Student: Which surface of the target, a bacterial four helix bundle protein, does this 73-residue minibinder cover?

The target sequence: MKHHKQLEVWKRSVALAGAIYSVTRGFPPEEKYGLTSQMCRAAVSIASNIAEGAARQTLKEFIHFLHISSGSASELDTQIEIAKLINMGHSENLLKAQQDLSQISRMLKGLIRSLEKRR

The starting binder: SIEEMEELKKEIEELKEEEKDNKEIVEVLDALLFILNYLMEEYEHGEGSENSEFILKDIEIEFRFAEFYVENE

Predicted starting complex, target first:
Amino acid sequence: MKHHKQLEVWKRSVALAGAIYSVTRGFPPEEKYGLTSQMCRAAVSIASNIAEGAARQTLKEFIHFLHISSGSASELDTQIEIAKLINMGHSENLLKAQQDLSQISRMLKGLIRSLEKRR
Amino acid sequence: SIEEMEELKKEIEELKEEEKDNKEIVEVLDALLFILNYLMEEYEHGEGSENSEFILKDIEIEFRFAEFYVENE
Repeated sequence: MKHHKQLEVWKRSVALAGAIYSVTRGFPPEEKYGLTSQMCRAAVSIASNIAEGAARQTLKEFIHFLHISSGSASELDTQIEIAKLINMGHSENLLKAQQDLSQISRMLKGLIRSLEKRR
Repeated sequence: SIEEMEELKKEIEELKEEEKDNKEIVEVLDALLFILNYLMEEYEHGEGSENSEFILKDIEIEFRFAEFYVENE
């Protein structure tokens, strides 16, 4: 059974992970194990938890992984705010990434609410 | 390992060619290749870490989900 909303948020999350890798290439090398690593880890985790939840057998497990994904989205949002506060990276690309992340976060919350109604 | 990364890269490239007219999947696979090439550069320079291994595992998960998606399209 296909979930169009699930597939859409997943595709956007993978694209966001690529964008975060691209943006953080402009960060100073001393951030490789700091903010760069943290942002890249959080970004990839958004998409991977959606995919992992979708592979699980129960709705309860799927919702659990979607909550984890939403947590990673919140973490990345904070890290982007930090990057902006310290004028790190290209501001237009950070703003675009943050806008995409905001849409993904809203989609995750909507998906969780929709699935919780089925319980 | 670098051998796992090279094999995964080959698999991603093969699916990308098979699905070359499927723009949404091609975009996903290109993002995965971008990240995977970044990881391979890290290992080439001796900069691999526990975080890099975590990311590699996640890229593989994303690729297997992409495969599943196209098979059930």

Tutor: The binder's second and third helices lie across a largely helical face. Target residues L7, W10, V14, Y21 and V44 offer hydrophobic surface, alongside the positively charged K11, R25, K32 and R41. All structures and binding effects here are a prediction model's presumably sensible guesses, not measurements.

Student: The first mutant is V28W+I55Y+Y69H+N72W. Binder V28 rests against target W10, K11 and V14, I55 against R41 and V44, and Y69 against L7, while N72 grazes K2. What happens?

Tutor: Computed binding goes down sharply, and the mutant has no reliable placement on the target. Larger rings at 28 and 55 may crowd the interface, but no single replacement can be blamed.

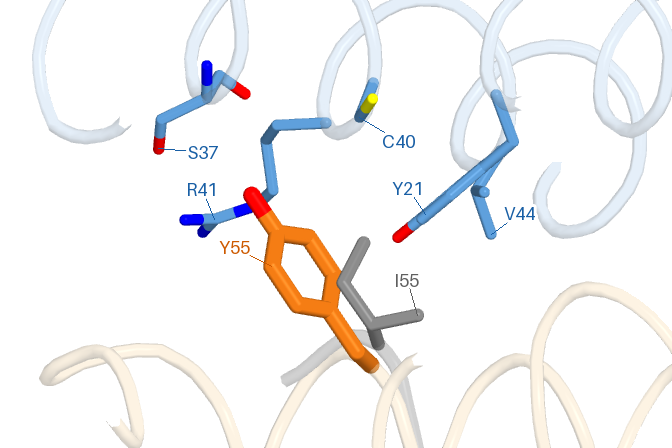
I55Y overlaid on the earlier pose near target Y21, R41 and V44, with the old side chain gray, the new one orange and target residues blue. In every panel, a dashed line is a polar contact in that particular model; the text counts only contacts that most of the models share.

Student: What about I55S alone, at that third-helix position facing target R41 and V44?

Tutor: It is a far poorer predicted binder, again without a dependable pose. Serine is small and polar, so lost hydrophobic contact may be the cost, at least in this sequence.

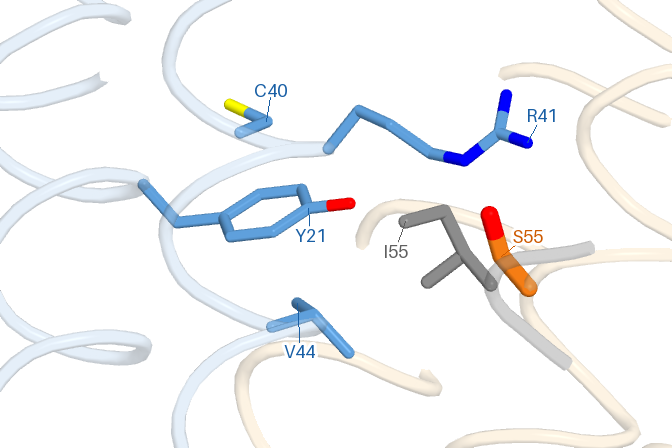
I55S overlaid on the earlier pose, near target Y21, R41 and V44.

Student: Next door, binder F54 leans on target R41. How does F54A fare?

Tutor: It is predicted to bind better and becomes the parent sequence, on which subsequent replacements are made. Alanine only brushes R41, and binder N51 stops packing there, but binder D58 gains a salt bridge to it. Removing the ring plausibly lets the arginine reach the carboxylate.

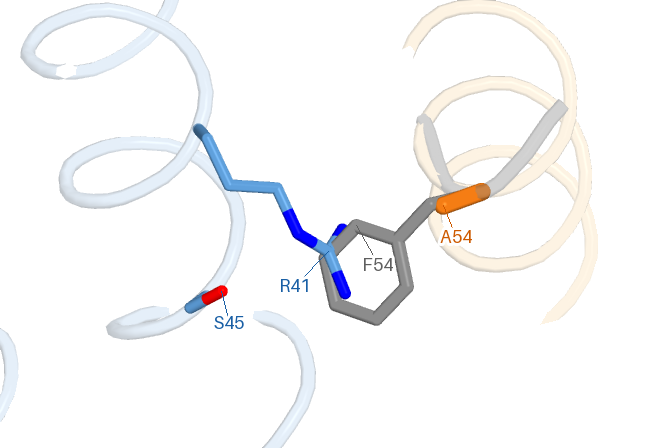
F54A beside target R41 and S45.

Student: Then comes F34Y+I55S. Binder F34, in the second helix, lies against target Y21 and S22, and I55 still meets R41 and V44.

Tutor: Computed binding goes up, and both replacements join the parent sequence. Y34 keeps the ring's contacts and adds a hydrogen bond to target R25. S55 hydrogen-bonds to target Y21 and R41 while touching V44. Elsewhere, binder Y38 gains a hydrogen bond to target K32, loop residue E47 leaves K32, and the loop engages target Y33. Since I55S is disfavored in the starting sequence, its effect seems to depend on alanine at 54, tyrosine at 34, or both.

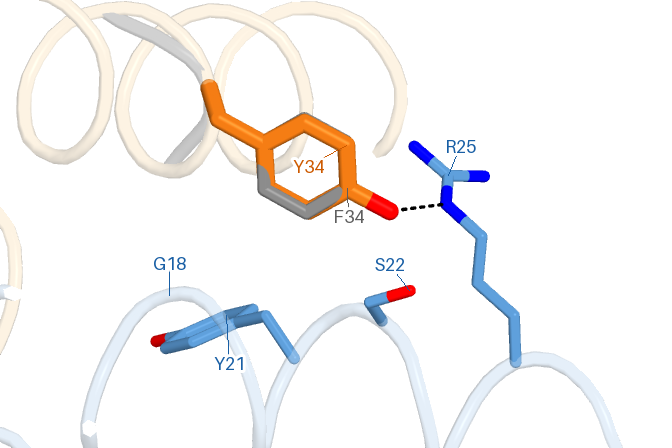
F34Y with target Y21, S22 and R25.

Student: Binder E47 now has a backbone hydrogen bond with target Y33. D58 pairs with target R41, touches V44 and hydrogen-bonds to S48. What does E47Y+D58T do?

Tutor: The calculation strongly disfavors it and yields no trustworthy complex. Threonine cannot supply the charge that pairs with R41, a likely cost, though the loop replacement may also matter.

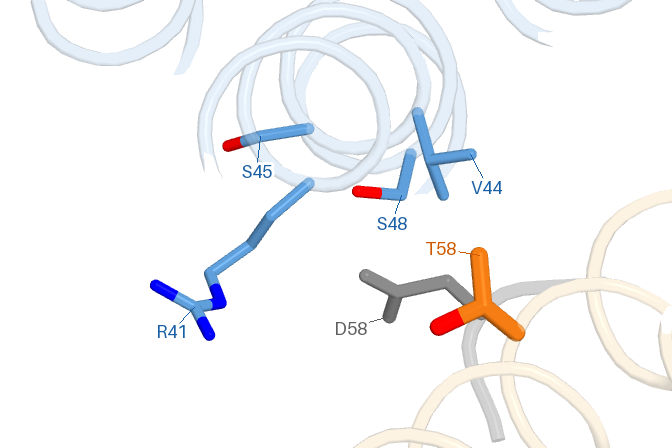
D58T near target R41, V44 and S48.

Student: And F65L? Binder F65, late in the third helix, covers target W10, A51 and A54.

Tutor: That mutant is predicted to bind much worse. Leucine touches target M1, W10 and A51 but not A54. Binder A66 also comes off W10, and E62 stops packing against target S48. A branched side chain may fit this patch less well than a flat ring.

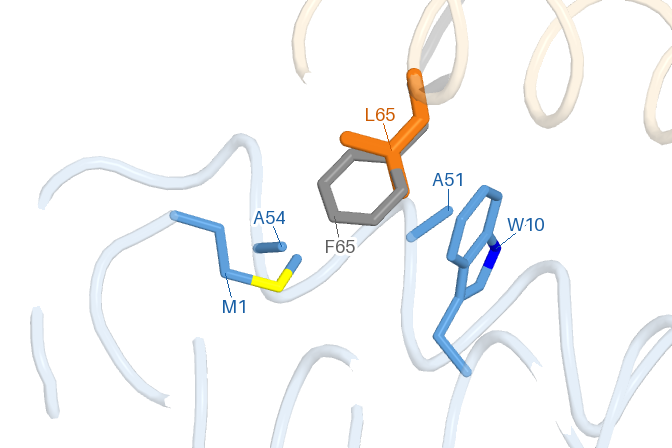
F65L among target M1, W10, A51 and A54.

Student: One turn along, binder Y69 sits against target L7. What about Y69F?

Tutor: Computed binding drops steeply, leaving no credible pose. Only a hydroxyl is removed, and it has no apparent target partner, so the contacts don't explain this.

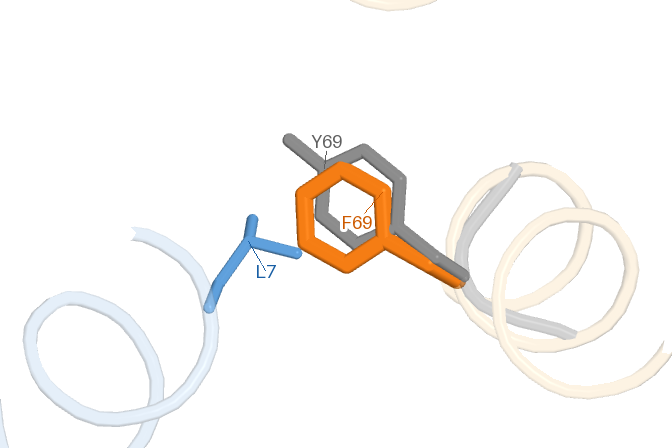
Y69F overlaid on the earlier pose beside target L7.

Student: Next is A31V+G48S+A54T+S55Q. Binder A31 touches target V14, and G48 skims Y33. Binder A54 meets R41 through packing and a backbone hydrogen bond, while S55 bonds to Y21 and R41 and touches V44.

Tutor: This is a much poorer predicted binder, with no settled position on the target. Every replacement adds bulk, so crowding is plausible, but their effects can't be separated.

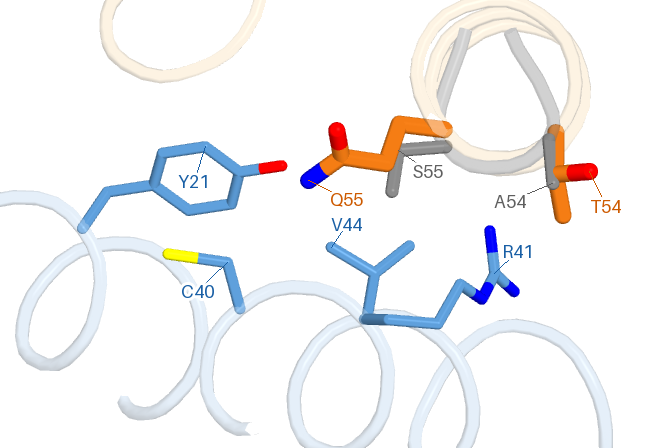
S55Q and A54T overlaid on the earlier pose, near target Y21, R41 and V44.

Student: How about E42D+N51H+A54W+D58L? Binder E42 pairs with target K32, and N51 hydrogen-bonds to S37. Binder N51, A54 and D58 all contact R41, with D58 also reaching V44 and S48.

Tutor: It is heavily disfavored. D42 keeps the salt bridge, H51 keeps the S37 bond, and W54 lies against R41. L58 still touches V44 and S48 but loses aspartate's salt bridge and hydrogen bond, and binder S55 lets go of R41. Although binder E47 regains K32, dismantling the polar network around R41 probably costs more.

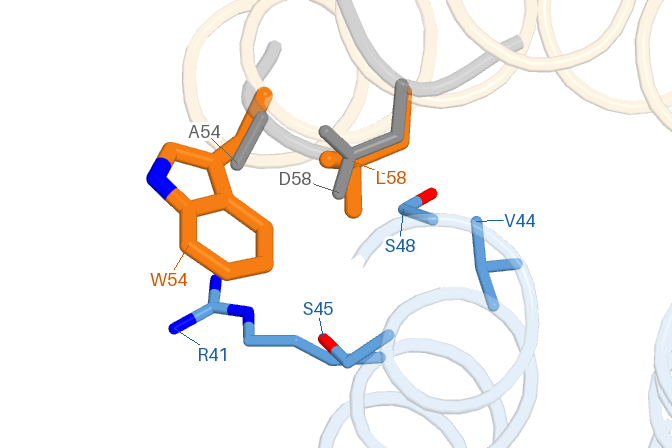
D58L and A54W with target R41, V44 and S48.

Student: Binder E62 hydrogen-bonds to target W10 and the backbone of S48, and presses against A47 and S48. What follows from E62S?

Tutor: The calculation favors it, so it enters the parent sequence. Serine only grazes target W10, V14, A47, S48 and A51, while binder I59 now reaches V44. Burying a carboxylate in this mostly nonpolar spot may cost more than its hydrogen bonds repay.

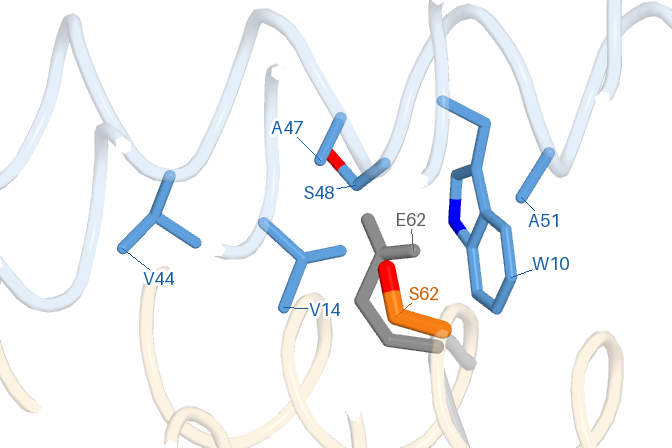
E62S amid target W10, V14, V44, A47, S48 and A51.

Student: Now Y34L+I35W+N51S+S62I. Binder Y34 contacts target Y21, S22 and R25, and I35 nestles against A17, G18 and Y21. N51 meets S37 and R41, and S62 has those light contacts.

Tutor: Predicted binding is far worse, and no arrangement is convincing. Tryptophan may be too large where I35 approaches the target helix, and leucine cannot hydrogen-bond to R25, but neither idea is tested alone.

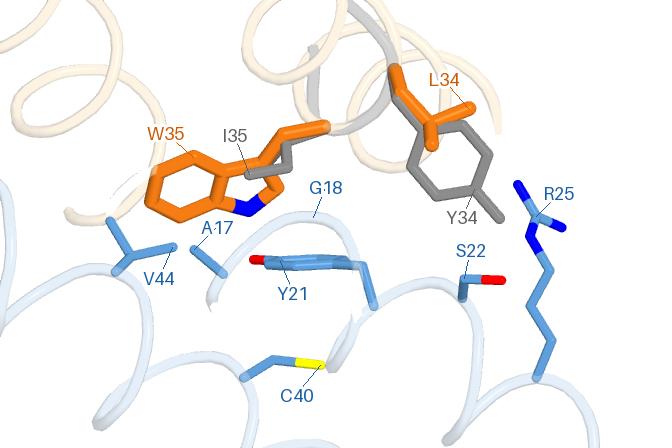
I35W and Y34L overlaid on the earlier pose, near target A17, G18, Y21, S22 and R25.

Student: What of E27A+N51D? Binder E27 has no lasting target contact, while N51 bonds to target S37 and lies against R41.

Tutor: Computed binding is essentially unchanged, so the parent sequence stays. D51 keeps asparagine's contacts, as its similar shape would suggest, and A27 remains unengaged. Binder I61 gains packing against target S48, while E24 loses its packing against target K11.

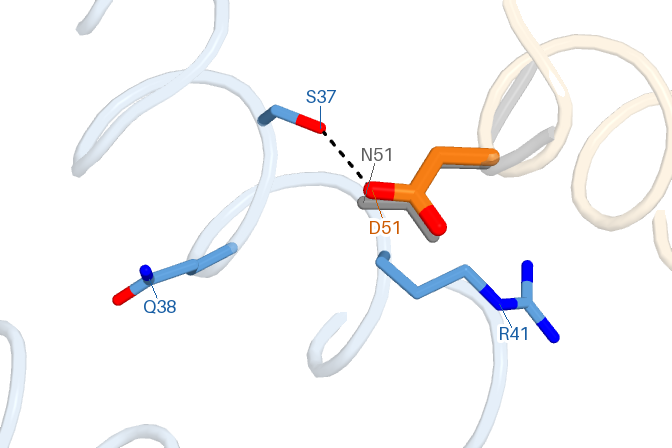
N51D beside target S37, Q38 and R41.

Student: Back at binder F65, over target W10, A51 and A54, what does F65W give?

Tutor: A poorer predicted binder. Tryptophan retains those contacts and adds target Q6 and L7, so touching more is no guarantee of improvement. The larger ring may sit less comfortably here.

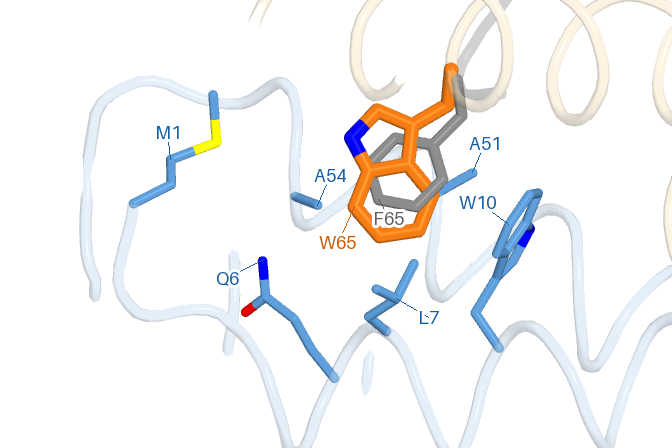
F65W with target Q6, L7, W10, A51 and A54.

Student: And Y43E+N51D+Y69V+E73Q? Binder Y43 and E73 have no persistent target partners, N51 meets S37 and R41, and Y69 touches L7.

Tutor: This mutant is predicted to bind better, and all four replacements pass into the parent sequence. D51 and V69 keep the old contacts, while E43 and Q73 stay unengaged. Binder I61 picks up target S48, and binder A54 loses its backbone bond with R41. Extra negative charge might suit this basic face, but N51D is also in an earlier neutral mutant, and the source of the gain is unresolved.

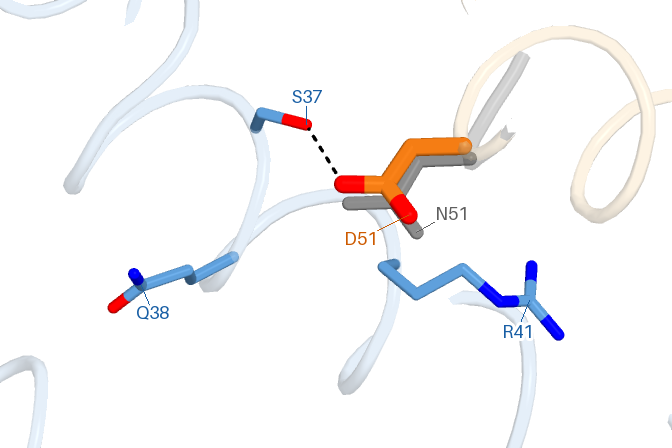
N51D near target S37, Q38 and R41.

Student: With binder I61 now against target S48, how does I61T do?

Tutor: The prediction is about level, and the parent sequence keeps isoleucine. Threonine also touches S48, suggesting that either branched side chain serves.

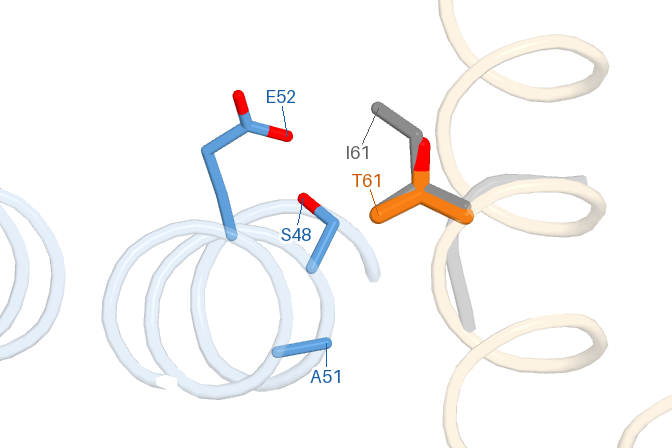
I61T near target S48, A51 and E52.

Student: Binder F65 currently contacts target L7, W10, A51 and A54. What about F65H?

Tutor: Computed binding holds roughly steady, and phenylalanine stays. Histidine keeps only W10 and A51, and binder E24 sits near the like-charged target E8. Leucine also retains W10 and A51 yet fares badly in an earlier parent sequence, so a flat ring of modest size may be what matters.

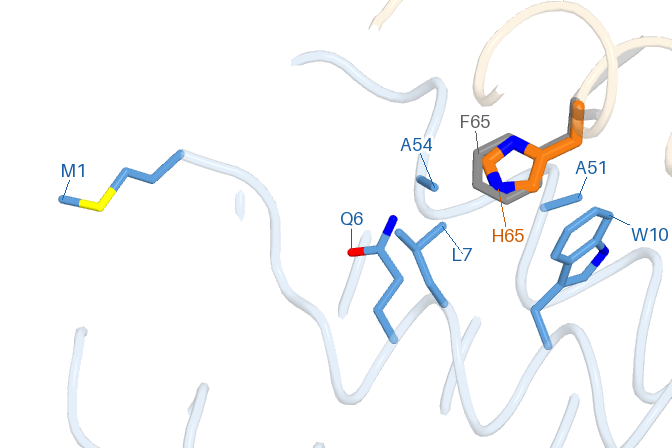
F65H with target L7, W10, A51 and A54.

Student: Which design comes out best overall?

Tutor: The one carrying F34Y+Y43E+N51D+F54A+I55S+E62S+Y69V+E73Q. It is a far better predicted binder than the start, with a confidently modelled interface.

Its sequence: SIEEMEELKKEIEELKEEEKDNKEIVEVLDALLYILNYLMEEEEHGEGSEDSEASLKDIEISFRFAEFVVENQ

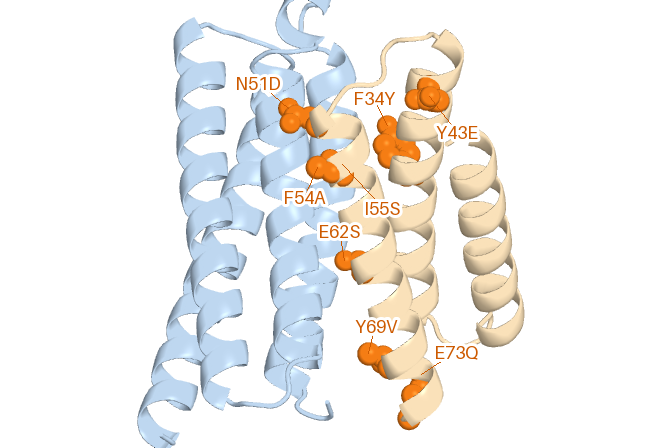
The whole final complex, with the target pale blue, the binder pale orange and side chains that differ from the start as orange spheres.

Student: So what does this target want from a binder?

Tutor: The predictions favor a hydrophobic core bordered by partners for the target's positive charges. On the binder's second helix, V28, A31 and L32 cover target V14, and I35 fits against A17, G18 and Y21. Tyrosines at 34 and 38 lie on target Y21 and hydrogen-bond to R25 and K32 respectively. Binder E24, E41 and E42 pair with target K11, R25 and K32. These roles rest on modelled contacts, since none of those positions is varied alone.

On the third helix, the calculation favors small or polar residues around target R41: aspartate or asparagine at 51, alanine at 54, aspartate at 58, and serine at 55 when accompanied by binder A54 and Y34. It prefers serine to glutamate at 62, and phenylalanine or histidine at 65 over target W10. Valine at 69 covers target L7 in the best design.

The predictions argue against leucine or tryptophan at 65 and phenylalanine at 69. More tentatively, because those replacements come in groups, they argue against removing the charge at 58 or adding bulk at 28, 31, 35 and 55.